Q: What surface does this antibody Fv cover on its target, ribosome-binding factor A from a Clostridiales bacterium?

A: Two helical stretches and their adjoining loops, rich in charged side chains. All structures and binding outcomes here are predictions, with no measured affinities behind them.

Q: The target sequence is: MSERILRVNSEIQKAISYIIANEIKNPLIKGLITVTKVDTTADLDQCKVYLSIFEEDTKDEVFNQIKHSAGFIRRELARAVDLRKVPFLTFYLDESFAYGSKIDETINKINEDRNN

The starting Fv, numbered sequentially along each chain, is: VH: EVQLQESGPSLVKPSQTLSLTCSVTGDSITNDAWSWIRKFPGNKLEYMGYIDYDGDTYYHPSLKSRISITRDTSKNQHYLQLSSVTTEDTATYYCANYSGRYWGEGTLVTVSA VL: DIVLTQSPATLSVTPGDSVSLSCRASQSISNRLHWYQQKSHESPRLLIKYASTLLSGIPSRFSGSGSGTDFTLSINSVETEDFGMYFCQQTKDEPETFGGGTKLEIK

This is the structural model for those sequences.
């Protein structure tokens, strides 16, 4: 991964974190939300944005509302970063904190049993 | 490099609809959100509205009943329509991208009987 | 609507002087304040975004400061190419609004 893309990912991650925390006006998007990483293609066409959402009882609704706000987030990102092209954003839940490794192991074991 | 150019009539009569075109070269209009801004005599700037990546629009509340911003991605153009104009709509009209990094040259539109 | 008040309305200076232009917001806009320059017969040119971030290609003699309600654009050692109008813009709340401008003119 080039130094340029590493810098781009860092700038996008900081900008999206700020936008979600401070600029989104959708009242359903609330609570502690962390952008854990971003992964931008070298041509700046696509950017995968990984989110950790602390409040388990509202996690799915908050995630869906963030996805519905993708146009707003991309527009605000265009203002915040100095890039030739602002990538299209795709959002994913990052559940690695309390749950992700255990879920991954369980899923892999189930898939291996079915394939055998 | 991204370039924007406004085109349309320079003179419009009261009660008519003002129609302007912004032609964009150097990038696809689907890669940005696009704004219309106007500058009145006396150097007062007004943000009129924008069209987003998905084609959703925002309009200034004072213009909401008269304004339409649309786009044609196959022609790489976006458009402003302002209906029922009066002499108070006389201004230089600019198209710009949402972040304000790229601006057209502006076009003076005079509304006069 | 958030009102941006720019002062002074006109600032007359000699090339080489250092100047500060003021923009005051009617309510807090955090750092969502941007500065534009517009010379005669030209389109607006974005100089500074988010109160203090200088755009690529803008001379380092330009700088911005402030947050909340009080913002300043500074030009260290004004050059002849800097004369023209300066506008602030807020993007905290819709409708997005501009200040009335400061005219920077040669003395």

What does heavy-chain Tyr98Asp with light-chain Ser56Asp/Glu96Val do?

A: It is predicted to weaken binding greatly, leaving no reliable pose. Tyr98 lies against target Arg75 and Arg79 and hydrogen-bonds to Glu76, while Glu96 pairs with Arg79. Losing both ring and charge there probably matters more than changing the peripheral Ser56.

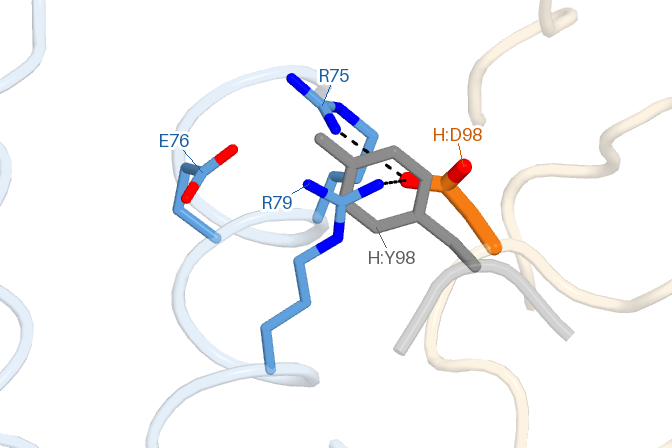
Heavy-chain Tyr98Asp by target Arg75, Glu76 and Arg79, with old side chains gray, new ones orange and target residues blue. Each close-up shows one of several predicted models, with close polar atoms joined by dashes; the discussion ignores those that don't recur across predictions.

Q: What about light-chain Arg32His/Lys49Met/Lys92Glu?

A: The design scores far below the start and has no dependable placement. Arg32 forms salt bridges with target Glu23 and Glu76, while Lys49 and Lys92 hydrogen-bond to target backbone. Removing three positive charges plausibly spoils the match to those glutamates.

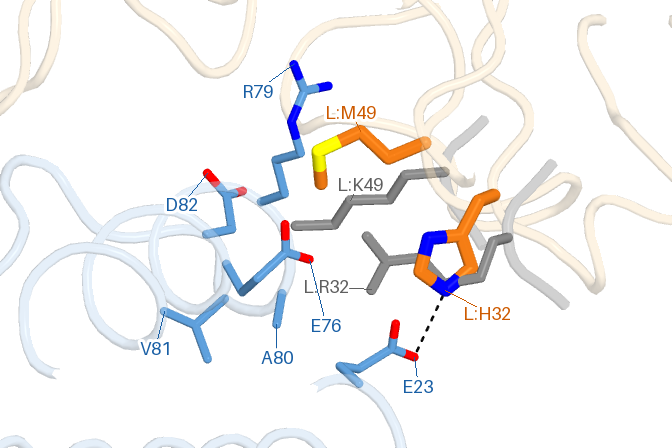
Light-chain Arg32His/Lys49Met near target Glu23, Glu76, Arg79 and Ala80.

Q: And heavy-chain Asn31His/Tyr53Phe/Tyr98Phe?

A: This is predicted to strengthen binding and becomes the current lead. Where Asn31 only grazes the target, His31 rests on Lys85 and makes a backbone-to-backbone hydrogen bond with Val86. Phe53 keeps target Arg74 and Arg75 and adds Val86. Phe98 loses its hydrogen bonds but still lies against Arg75 and Arg79. Added packing may outweigh that loss, though no single change can take the credit.

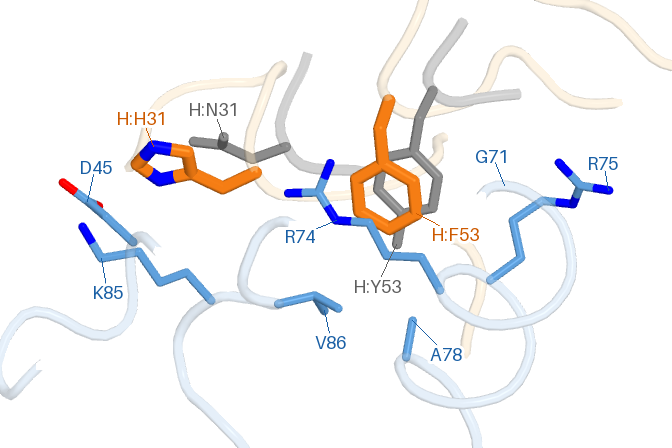
Heavy-chain Tyr53Phe/Asn31His beside target Arg74, Arg75, Lys85 and Val86.

Q: How does heavy-chain Thr30Ile/Phe53Val with light-chain Tyr50Phe compare?

A: It scores below the current lead. Val53 only brushes target Arg74, apparently too small to replace the ring, and Ile30 adds little. Heavy-chain His31 trades its Val86 hydrogen bond for one to Arg74, and light-chain Phe50 keeps target Arg79 but loses Ala80.

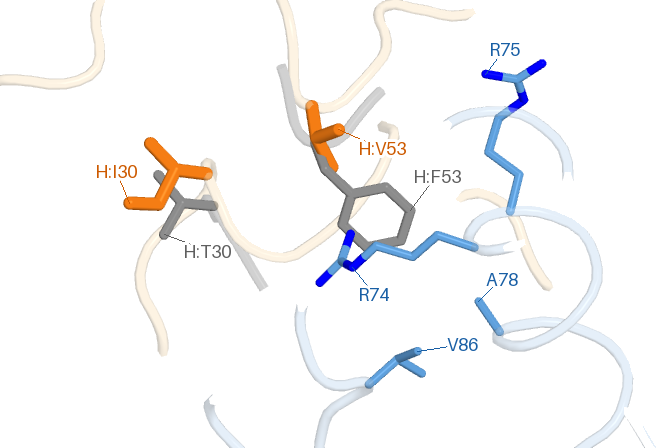
Heavy-chain Phe53Val/Thr30Ile near target Arg74, Arg75 and Val86.

Q: What follows from light-chain Lys49Arg/Asp93Leu?

A: The predicted effect is negative. Framework residue 49 keeps its hydrogen bond to target Ala80 and gains contact with Val81, but loses its Arg79 hydrogen bond and Asp82 salt bridge. Leu93 cannot pair with target Lys25, and heavy-chain Ser99 leaves Arg79. The lost polar contacts may explain the decline.

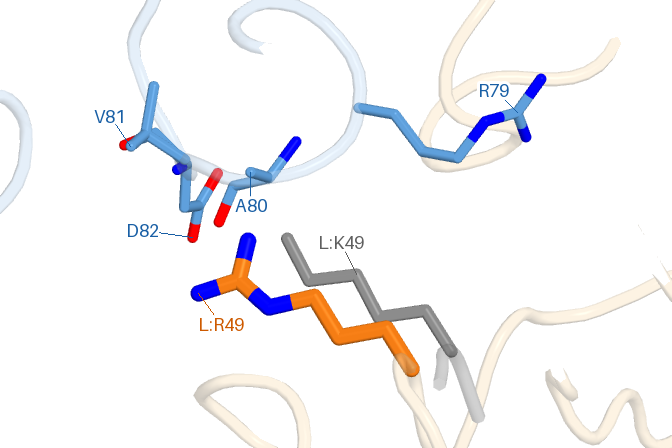
Light-chain Lys49Arg beside target Arg79, Ala80, Val81 and Asp82.

Q: What happens with heavy-chain Asp32Met/Phe98Met?

A: It is predicted to destabilize the complex. Met32 reaches target Arg84, and Met98 still touches Arg75 and Arg79. However, heavy-chain Phe53 shifts from Arg75 to Ala78, and light-chain Arg32 loses its Glu76 salt bridge. New contacts with target Tyr18 apparently do not compensate.

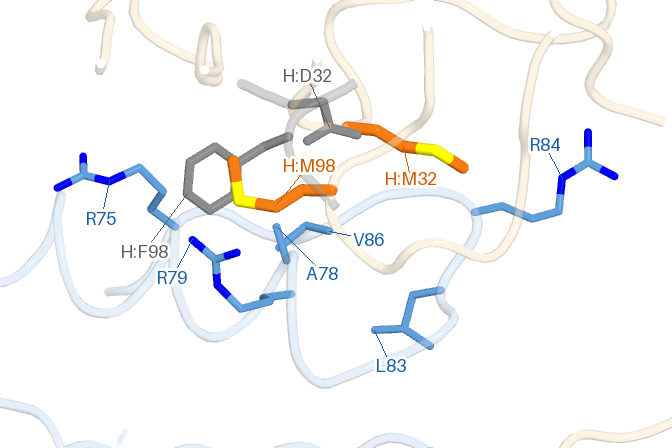
Heavy-chain Phe98Met/Asp32Met near target Arg75, Arg79 and Arg84.

Q: And heavy-chain Ala33Gly/Tyr50Phe/Asp52Gln?

A: The predicted effect is strongly negative, with no trustworthy pose. Tyr50 hydrogen-bonds to target Arg75, and Asp52 forms a salt bridge with it. Removing both hydroxyl and charge likely leaves that arginine poorly held.

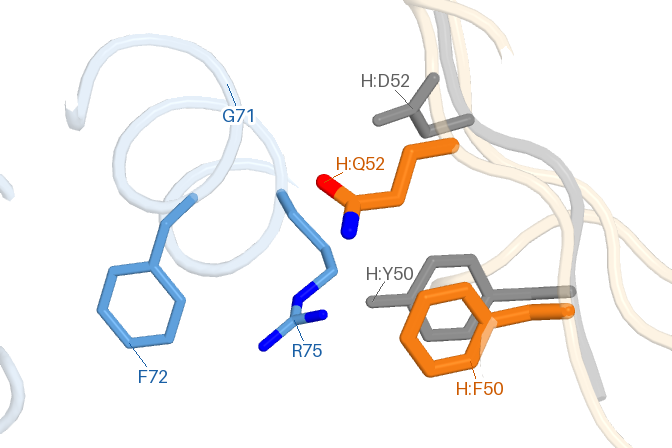
Heavy-chain Asp52Gln/Tyr50Phe beside target Phe72 and Arg75.

Q: What about light-chain Asn31Gln/Tyr50Phe/Asp93Gly?

A: It scores about level with the current lead, which stays. The longer Gln31 gains a hydrogen bond to target Tyr18, and Phe50 retains Arg79 and Ala80. Gly93 gives up the Lys25 salt bridge, and heavy-chain Ser99 leaves Arg79. Either these losses are minor or the gain offsets them.

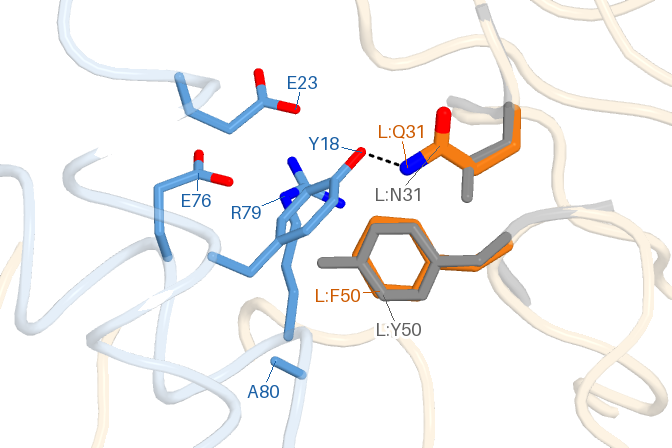
Light-chain Tyr50Phe/Asn31Gln near target Tyr18, Arg79 and Ala80.

Q: How does heavy-chain His31Asn/Ala33Asp/Phe53Tyr fare?

A: It scores far below the current lead, and its pose is uncertain. Two changes restore starting residues, probably giving up contacts around target Lys85 and Val86. Since the start accommodates both, suspicion also falls on Asp33, a charge placed where alanine makes no steady contact.

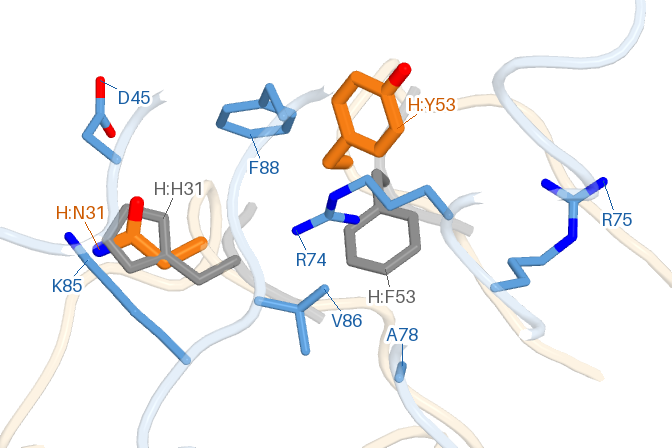
Heavy-chain His31Asn/Phe53Tyr near target Arg74, Lys85 and Val86.

Q: And heavy-chain His31Tyr with light-chain Ser30Ala?

A: The pair is predicted to stabilize the complex and is carried forward as the current lead. Tyr31 keeps histidine's contacts with target Lys85 and Val86, while heavy-chain Asp27 gains a salt bridge with Arg84. Neither Ser30 nor Ala30 touches the target steadily. The larger ring may settle the heavy-chain loop, but its effect is not isolated.

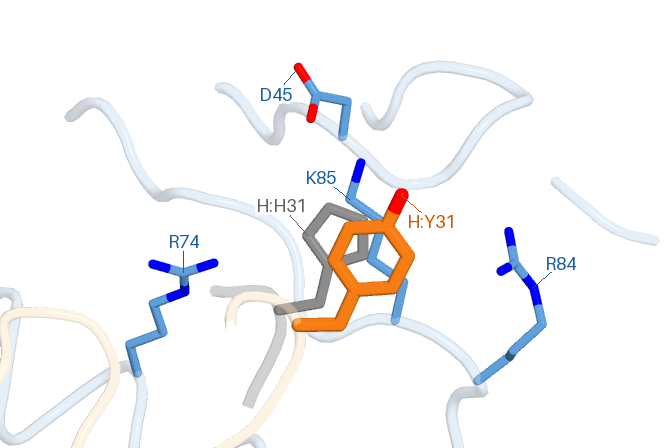
Heavy-chain His31Tyr near target Arg74, Arg84 and Lys85.

Q: What does heavy-chain Asp32Ser/Ser99Asn do?

A: It is predicted to weaken binding. Asn99 stays against target Arg79 and adds a hydrogen bond to the Ala78 backbone, and light-chain Asn31 gains one to Tyr18. Ser32 loses its faint contacts, and light-chain Lys49 loses its bond to the Arg79 backbone. These contacts do not clearly explain the drop.

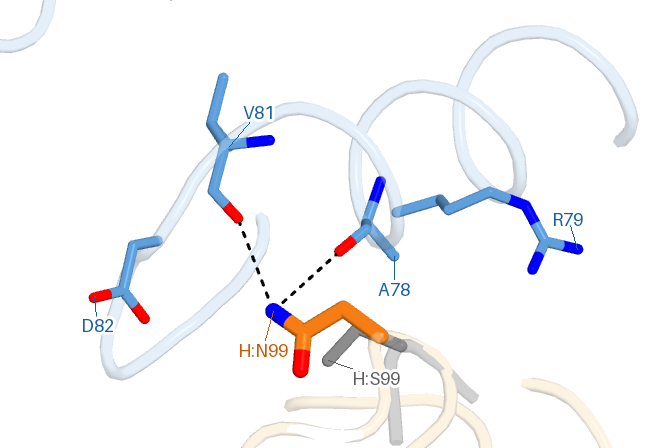
Heavy-chain Ser99Asn beside target Ala78 and Arg79.

Q: What about heavy-chain Asp32Asn/Arg101Lys?

A: The predicted effect is roughly neutral, so the current lead stands. Lys101 preserves the salt bridge with target Asp82, suggesting either positive side chain serves. Residue 32 still only skims the target.

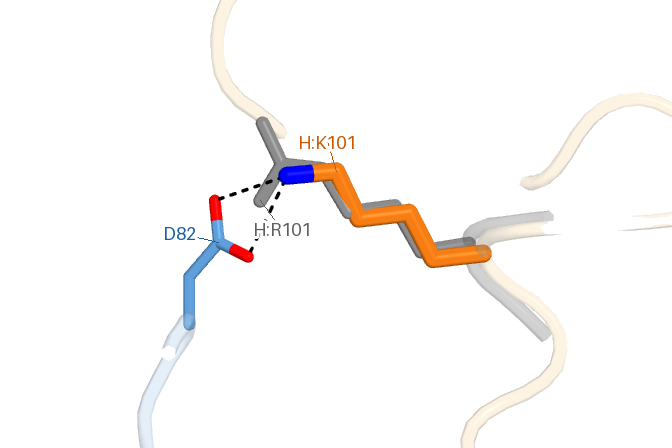
Heavy-chain Arg101Lys beside target Asp82.

Q: And heavy-chain Asp52Trp/Ser99Phe with light-chain Arg32Lys?

A: This is predicted to destabilize the complex severely, leaving no credible pose. Trp52 removes the charge facing target Arg75, Phe99 may crowd Arg79, and Lys32 may span Glu23 and Glu76 less well than arginine.

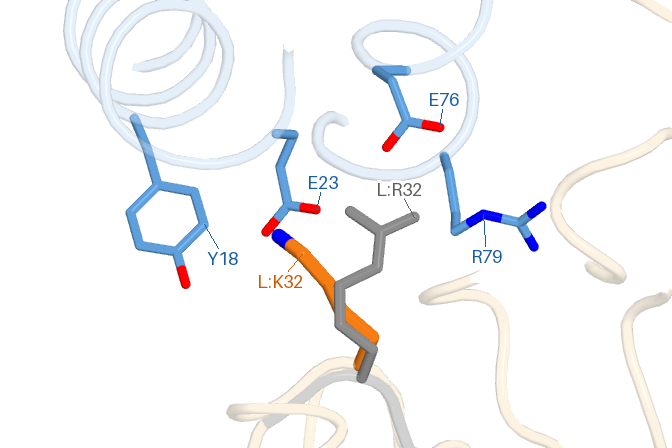
Light-chain Arg32Lys, laid onto the earlier design's pose, near target Glu23, Glu76 and Arg79.

Q: How about heavy-chain Asp32Val/Phe53Ile with light-chain Arg32Lys?

A: It scores far below the current lead and cannot be placed reliably. Ile53 removes the ring against target Arg74, Arg75 and Val86, and Val32 replaces a marginal contact. Lys32 again accompanies a large drop, hinting that charge alone is insufficient there, though the other changes could be responsible.

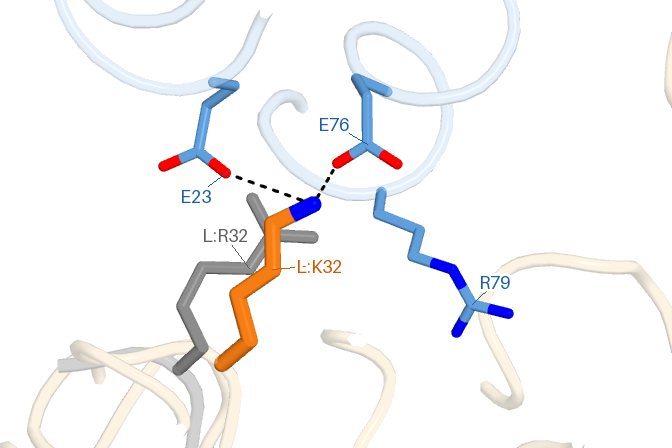
Light-chain Arg32Lys beside target Glu23, Glu76 and Arg79.

Q: What comes of heavy-chain Tyr31Glu/Asp52Arg/Phe53Glu?

A: Binding is predicted to weaken sharply, with no convincing pose. Glutamates might seem suited to this basic patch, but they replace two packing rings, and Arg52 would face target Arg75 with a like charge.

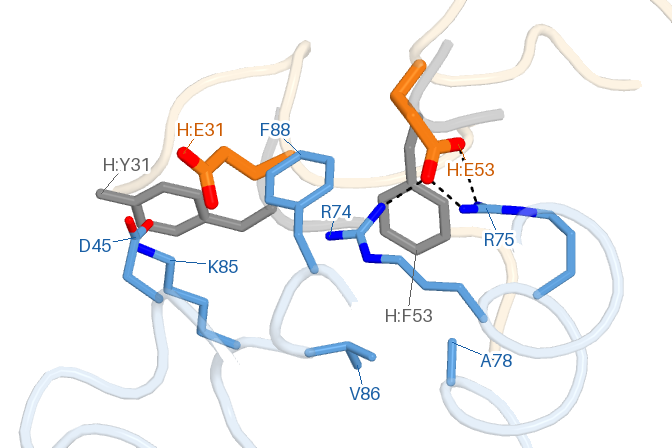
Heavy-chain Tyr31Glu/Phe53Glu near target Arg74, Arg75, Lys85 and Val86.

Q: And heavy-chain Thr30Lys/Asp52Asn/Ser99Tyr?

A: The predicted effect is heavily negative, and the pose is again unresolved. Asn52 keeps aspartate's shape without its charge for target Arg75. Lys30 may repel Arg74, and Tyr99 may be too bulky beside Arg79.

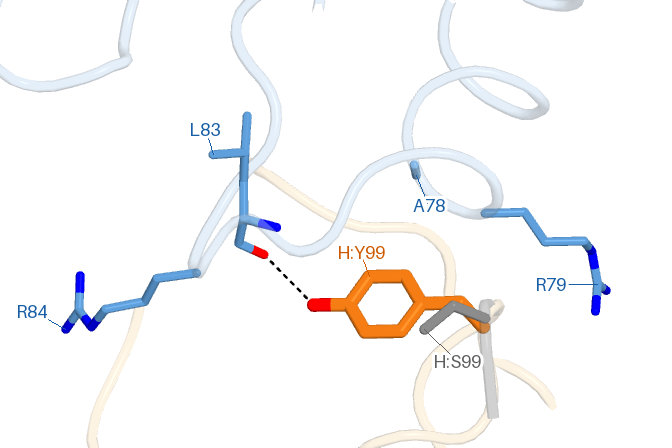
Heavy-chain Ser99Tyr near target Ala78, Arg79 and Arg84.

Q: Which design is best overall?

A: The one carrying heavy-chain Asn31Tyr/Tyr53Phe/Tyr98Phe and light-chain Ser30Ala. It scores far above the start, with a moderately confident predicted interface. Its sequence is: VH: EVQLQESGPSLVKPSQTLSLTCSVTGDSITYDAWSWIRKFPGNKLEYMGYIDFDGDTYYHPSLKSRISITRDTSKNQHYLQLSSVTTEDTATYYCANFSGRYWGEGTLVTVSA VL: DIVLTQSPATLSVTPGDSVSLSCRASQSIANRLHWYQQKSHESPRLLIKYASTLLSGIPSRFSGSGSGTDFTLSINSVETEDFGMYFCQQTKDEPETFGGGTKLEIK

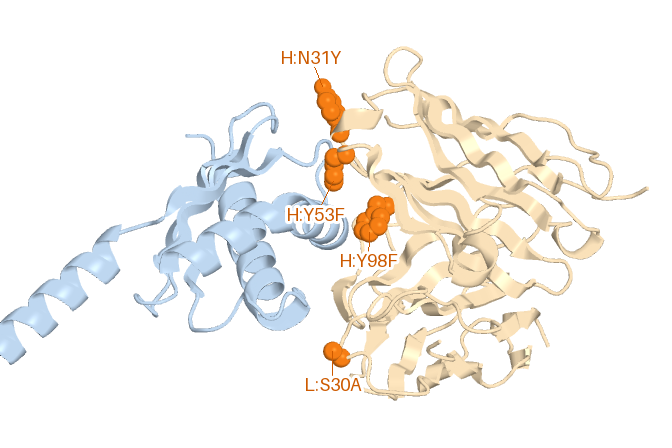
The whole final complex, with target pale blue, binder pale orange and side chains that differ from the start as orange spheres.

Q: What does this target want from a binder?

A: The predictions favor surrounding target Arg75 and Arg79 with rings and acids. Heavy-chain Tyr50 and Asp52 hold Arg75, light-chain Glu96 pairs with Arg79, and heavy-chain Phe98 lies against both. They also favor aromatic side chains at heavy-chain 31 and 53, by target Lys85 and Val86. The target's acids suit positive partners: light-chain Arg32 for Glu23 and Glu76, and arginine or lysine at heavy-chain 101 for Asp82. Light-chain Lys49 supplies hydrogen bonds to target backbone.

Because the changes come in groups, the cautions are inferences: avoid removing the charge at heavy-chain 52, replacing light-chain Arg32, losing the rings at heavy-chain 53 and 98, or enlarging heavy-chain Ser99.